The target is the dsRNA-binding fold domain of Dicer-like protein 2 from Phaeosphaeria nodorum. The site, bound in the models by a 119-residue nanobody, consists of strands and an adjoining loop.

Target sequence: ASQHLHHFCSILGAGPYIDNRPQFEFTEIRPGVITARVILPLTVDPEVRTACALDTWATEKMAKQDAAFEAYKALYVAGLVNDNLLPARQEADDE

Starting nanobody: QLQLVESGGGLVQPGGSLRLSCEASGFISSIDGEGWYRQAPGKQRELVAFILSRRNIEYADSVKGRFTISRDNAKNTVYLQMNSLRPEDTAIYYCAALAAEHYPYRMYWGKGTPVTVSS

Folding the sequences together gives this model.
Amino acid sequence: ASQHLHHFCSILGAGPYIDNRPQFEFTEIRPGVITARVILPLTVDPEVRTACALDTWATEKMAKQDAAFEAYKALYVAGLVNDNLLPARQEADDE
Amino acid sequence: QLQLVESGGGLVQPGGSLRLSCEASGFISSIDGEGWYRQAPGKQRELVAFILSRRNIEYADSVKGRFTISRDNAKNTVYLQMNSLRPEDTAIYYCAALAAEHYPYRMYWGKGTPVTVSS
């Protein structure tokens, strides 16, 4: 999920001086129990720009994948990605 | 501003019960998790119970089976039912909330409510 989310963000057309990668942040609610938030680039609709992991995990890697999957679900429900994790507008191009 | 207000602390005999309440106000829709931590004199603050995303519940091993966390969504209040209290449960109990949106990603804390378990 994380790799697909990075790919989605990279094709949103941001310039080289704009960070267009998802940003992950982590919180340990106690030692070894980790959750995460992801924030998508400013070019993403504010209503779906932020997503949180639903569970806690022993590693940041797993918490990151949970948050990334939740971000994907929100983008899909909002109609901003297709079944191939690409922007819906790109799928409509005739070229 | 996100604010957390605890209540329900006090003095209780060993084996007794208390119910702590924490009412949240401000941008409540920005909260992803809520719970309780405690700090005894001279010790580090430790997790007691936490609800993440209104579904994932984590308890400290020392309180499992004795304490129950729950949430009343209509009142924006999280509760900690503490049963079979022991002297080692004596601490200041802090309500905590993990922000998800519109705030920095960190825990936000109440002022704490003292709990003393003593004869």

Numbering is sequential along each chain, and residues belong to the nanobody unless assigned to the target. All structures and binding outcomes come from computation, not experiment. Each round mutates the best design so far, called the parent, which stays in place unless a variant improves on it.

The first round, F50I in CDR2, gives a large predicted loss. The parent's phenylalanine rests against target I29, whereas the variant cannot be placed reliably. Isoleucine is also hydrophobic, which suggests that shape matters here.

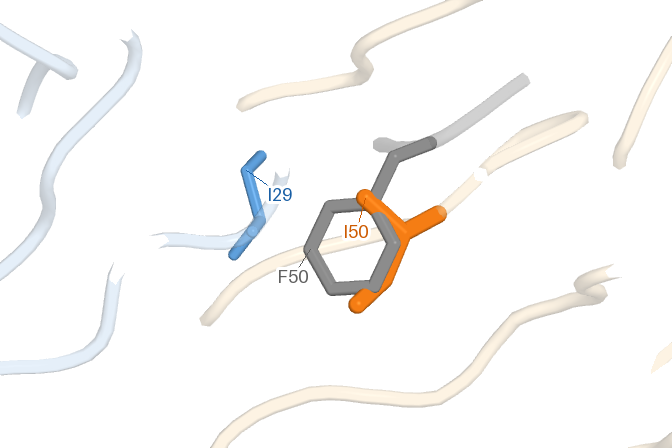
F50I beside target I29, with the old side chain gray, the new one orange and target residues blue. Dashes in these pictures mark polar contacts in a single prediction; the text goes by what most predictions agree on, which may be fewer bonds.

L52H, also in CDR2, is predicted to bind far more weakly. Leucine lies against target T35 and D55, and a more polar ring may fit poorly there, although no dependable pose emerges to show this.

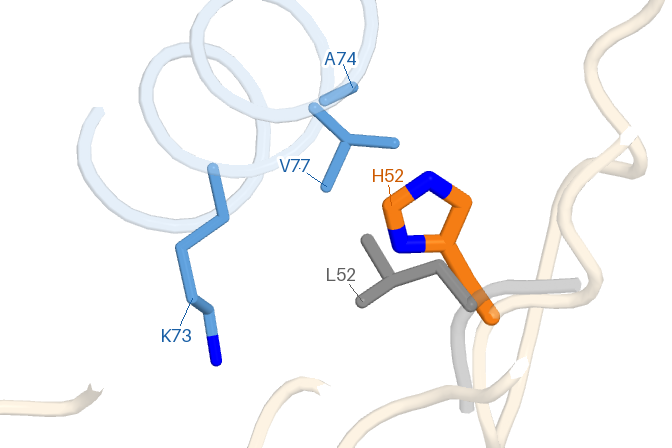
L52H with target K73, A74 and V77, the parent overlaid on the variant's pose.

Pairing S53N in CDR2 with P104D in CDR3 leaves predicted binding essentially unchanged. Asparagine keeps serine's hydrogen bond to the target A53 backbone while shifting its packing from target L54 to C52. P104 only grazes target R37, so it probably has little to lose.

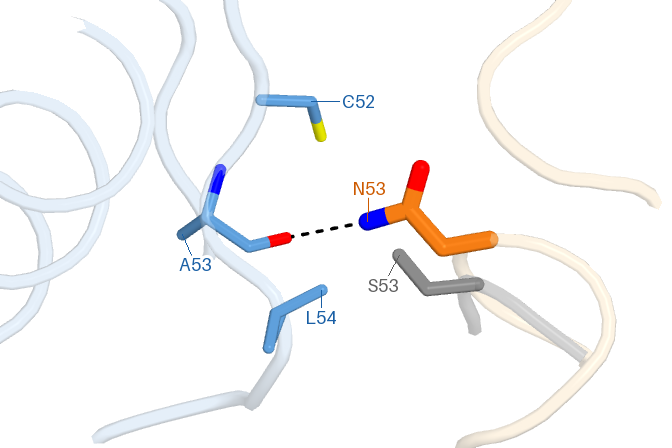
S53N with target C52, A53 and L54.

With R55G in CDR2 and E101A in CDR3, predicted binding is reduced. The shortened residues give up their contacts with target L54 and T50, respectively, and nearby S53 loses its hold on the target loop. Neither mutation can be blamed alone.

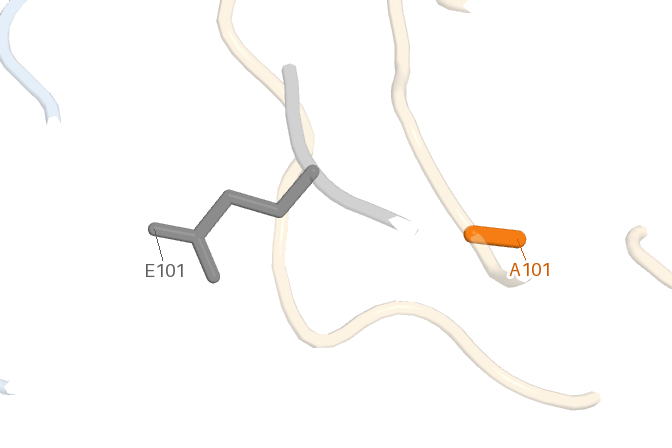
E101A, with the parent overlaid on the variant's pose.

F50V is predicted to bind much more weakly. Valine replaces the ring that lies on target I29, and again the models settle on no trustworthy arrangement. Valine and isoleucine both branch next to the backbone, and may lack the reach or shape to cover that target side chain.

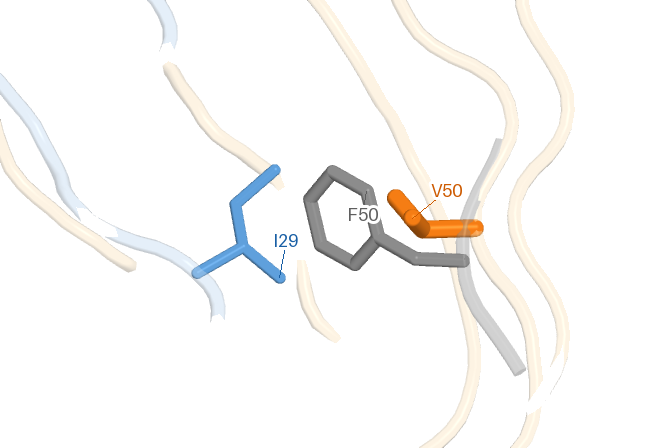
F50V beside target I29.

R55W probably brings a predicted loss. Tryptophan fails to replace arginine's packing against target L54. As in the R55G and E101A variant, R54 takes up that contact while S53 loses its hydrogen bond and L52 leaves target T35, suggesting a less favorable seating of CDR2.

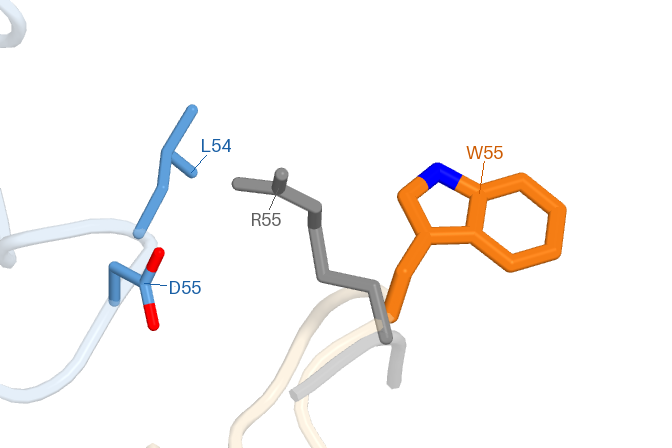
R55W with target L54 and D55.

D32H, in CDR1, gives a large predicted gain and becomes the new parent. Aspartate touches only target C52. Histidine keeps that contact, extends to target T35 and hydrogen-bonds to the target A53 backbone. S53 gives up its own bond to that backbone, and R54 replaces it against target L54. The likely advantage is that a single ring can both cover the strand surface and satisfy a backbone group, without bringing a negative charge to this uncharged patch.

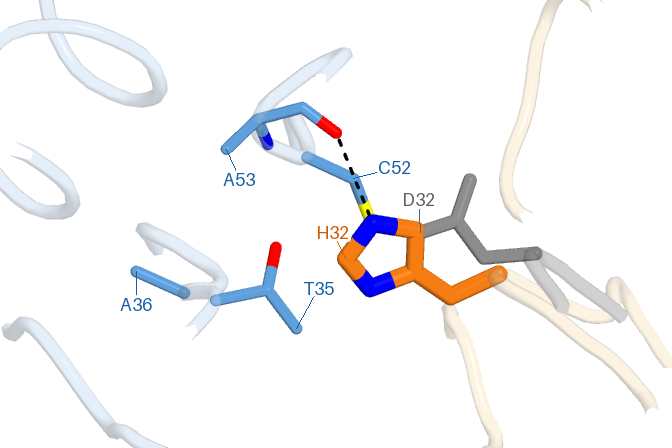
D32H with target T35, A36, C52 and A53.

When E58D in CDR2 is combined with A100P in CDR3, predicted binding is about the same. Aspartate preserves the salt bridge to target R30, though not glutamate's packing against target I29 and R30. Proline, which has no amide hydrogen, loses alanine's backbone hydrogen bond to target R37. Those lost contacts appear dispensable in this combination.

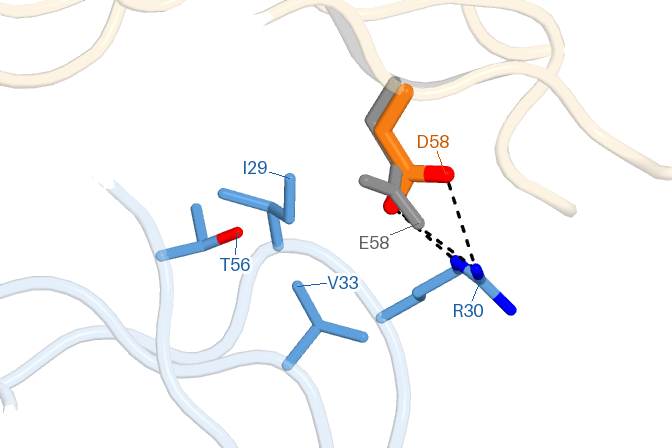
E58D with target I29, R30, V33 and T56.

Together, H32I in CDR1 and Y105W in CDR3 produce a large predicted loss. Isoleucine cannot make histidine's side-chain hydrogen bond to target A53. Tyrosine lies among target E25, F26, T27, A36 and R37 and bonds to the A36 backbone, a setting that may not accommodate a larger ring without a hydroxyl. The variant's pose is uncertain, and either mutation or both could be responsible.

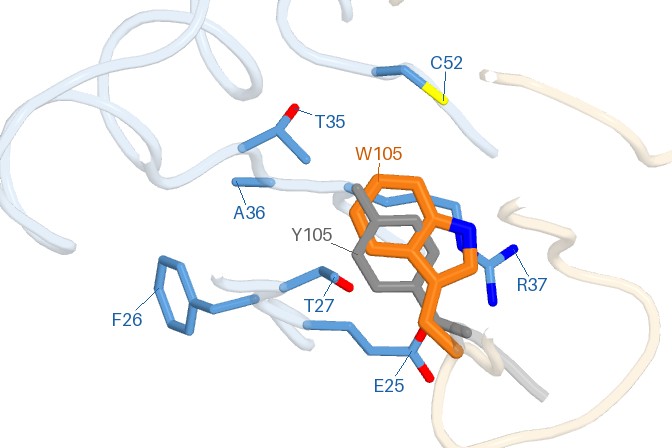
Y105W with target E25, F26, T27, T35, A36, R37 and C52.

With Y103E in CDR3, predicted binding is sharply reduced. The parent's backbone hydrogen bond from this position to target R37 disappears, as does the one from A100, and E101 leaves target T50. The new glutamate touches target I39 but sits near target E25. Repulsion between the two acids plausibly displaces this stretch of CDR3.

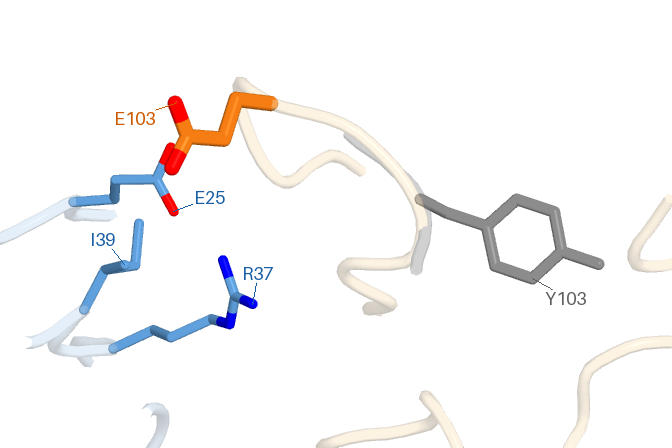
Y103E with target E25, R37 and I39, the parent overlaid on the variant's pose.

The variant carrying R54S in CDR2 and E101T in CDR3 is predicted to bind about as tightly as the parent. Serine retains arginine's contact with target L54 and adds a hydrogen bond to its backbone, as does N56, while threonine still meets target T50. Losses elsewhere, including the Y103 bond to target R37 and the Y105 contact with target T27, may offset these additions.

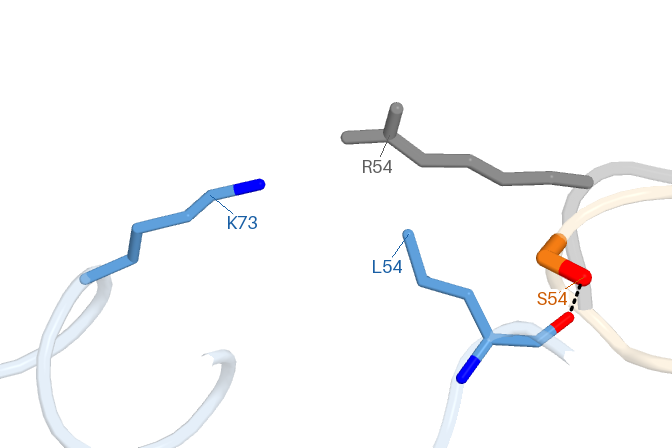
R54S with target L54 and K73.

A99P with E101G, both in CDR3, makes no appreciable difference to predicted binding. Position 99 merely brushes target R37 as either alanine or proline. Glycine gives up most of glutamate's contact with target T50, while framework L47 gains one with target I29.

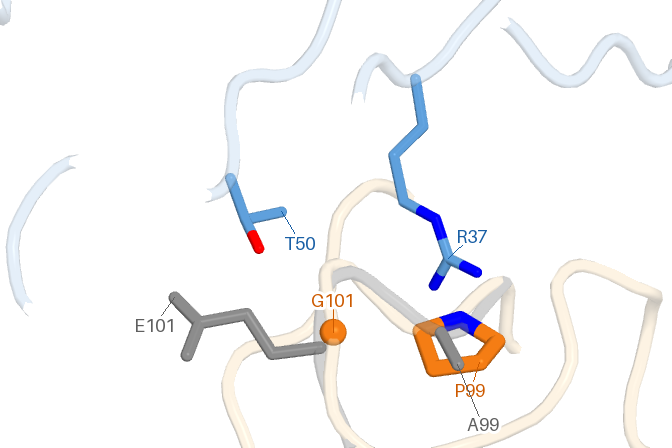
E101G and A99P with target R37 and T50.

A99P alone yields a slight predicted gain and is carried forward. Its own contact with target R37 remains marginal, but Y105 acquires a backbone hydrogen bond to target T27. Proline restricts the backbone and may therefore help by shaping CDR3. Comparison with the preceding round suggests that E101G cancels this small benefit.

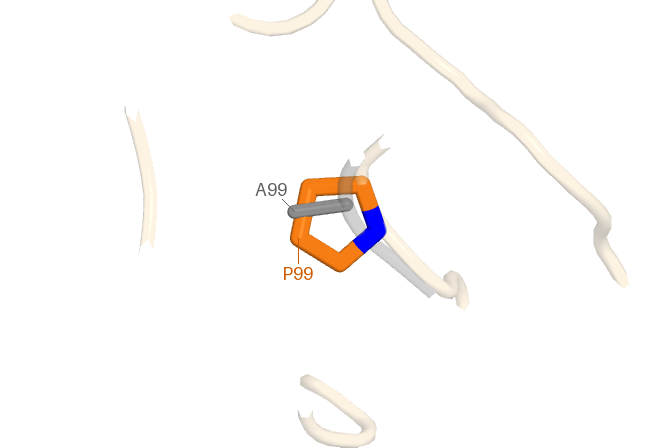
A99P in close-up.

R55G on its own leaves predicted binding unchanged. In this parent, arginine already lacks a persistent target contact, and glycine only skims target L54. Neighboring R54 gains a salt bridge to target E70 but also approaches the positive target K73, effects that may balance. Because the parent has changed, this does not establish E101A as the cause of the earlier paired loss.

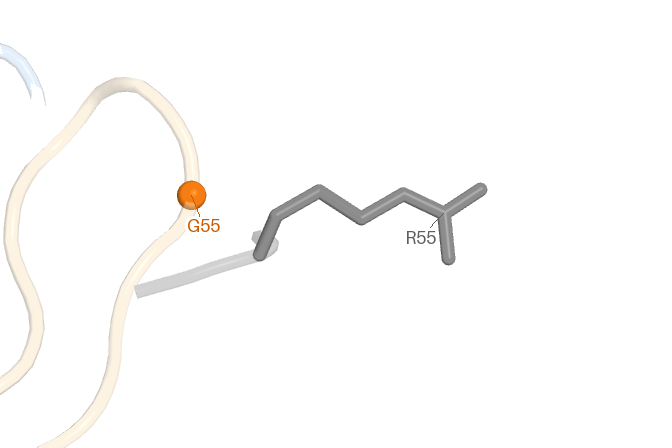
R55G, with the parent overlaid on the variant's pose.

F50L is predicted to bind much as the parent does. Leucine maintains the packing against target I29, although M107 loses its contact there, and S53 regains its hold on the target loop. Leucine branches farther from the backbone than isoleucine or valine and may thus mimic phenylalanine better, though those two are tested on an earlier parent.

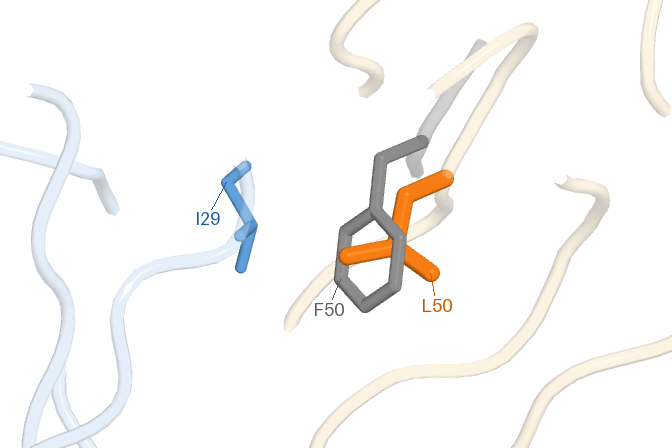
F50L beside target I29.

With R54S in CDR2 and M107L in CDR3, predicted binding is slightly improved, and both mutations pass into the parent. Where arginine has no lasting contact, serine rests against target L54 and hydrogen-bonds to its backbone. Leucine drops methionine's contact with target I29 and scarcely reaches target T27, while E58 gains packing against target V33. The serine bond is a plausible contributor, but it also forms in the neutral pairing with E101T, so the gain cannot be assigned to one mutation.

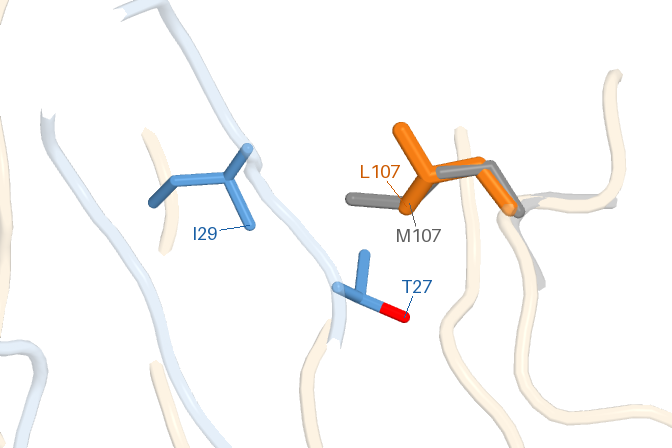
M107L with target T27 and I29.

N56L and E58W, both in CDR2, bring neither a predicted gain nor a loss. Leucine stays against target D55 but loses asparagine's hydrogen bond to the target L54 backbone. Tryptophan lies against target R30, replacing glutamate's salt bridge there and its contacts with target I29 and V33. Added nonpolar surface may compensate for the lost polar interactions.

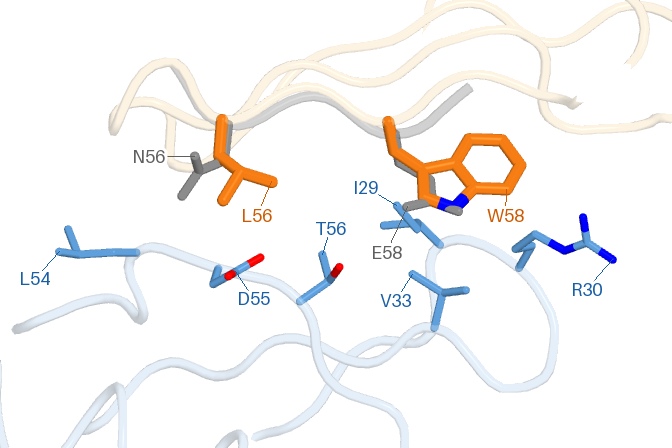
E58W and N56L with target I29, R30, V33, L54, D55 and T56.

F50N is predicted to bind more weakly. Asparagine still touches target I29, but L47 and E58 no longer do. A small polar amide probably supports the packing around this hydrophobic target residue less well than phenylalanine or leucine.

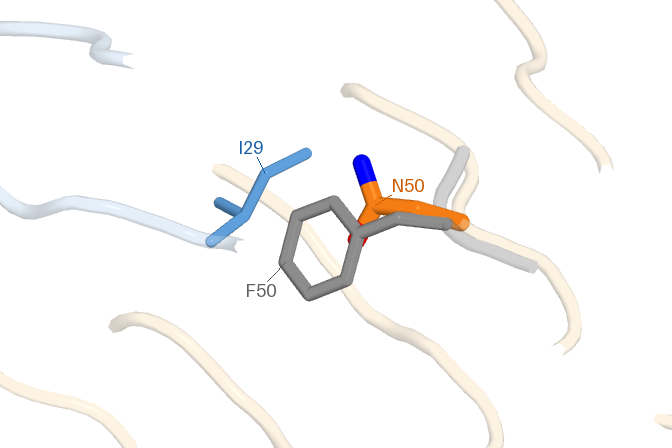
F50N beside target I29.

The best design overall carries D32H, R54S, A99P and M107L. It is predicted to bind far more tightly than the starting nanobody, with D32H providing the largest step, and its interface is modelled with confidence.

Final nanobody: QLQLVESGGGLVQPGGSLRLSCEASGFISSIHGEGWYRQAPGKQRELVAFILSSRNIEYADSVKGRFTISRDNAKNTVYLQMNSLRPEDTAIYYCAALPAEHYPYRLYWGKGTPVTVSS

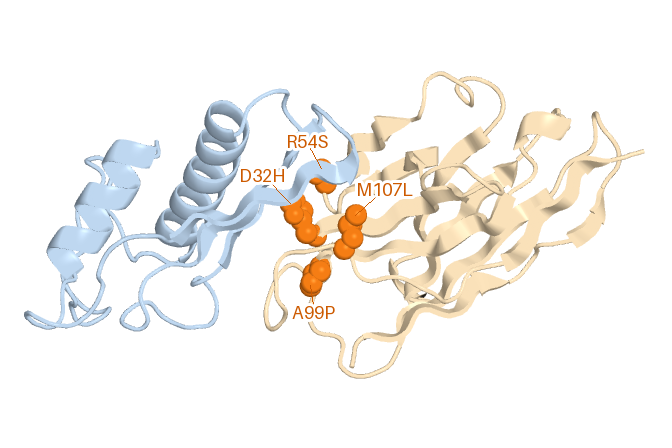
The whole final complex, with the target pale blue, the nanobody pale orange and side chains that differ from the start as orange spheres.

For this target, the predictions favor a binder that covers the strand surface and hydrogen-bonds to exposed backbone. Histidine at position 32 does both, lying on target T35 and C52 and bonding to target A53. Position 50 is best served by phenylalanine or leucine against target I29, supported by framework L47 and by the Y37 bond to the backbone of that target residue. Position 52 favors leucine over histidine. In CDR3, Y105 makes the broadest contact, though it is never mutated alone, and the backbones of A100 and Y103 engage target R37. Proline at 99 and the pairing of serine at 54 with leucine at 107 add small predicted gains, while positions 53, 56, 58, 100 and 104 tolerate the paired mutations tried.

The predictions disfavor beta-branched or small polar residues at 50, an acid at 103 near target E25, and the joint replacement of H32 and Y105 by isoleucine and tryptophan. Where R55 contacts target L54, they also argue against shortening it together with E101, and probably against replacing it with tryptophan.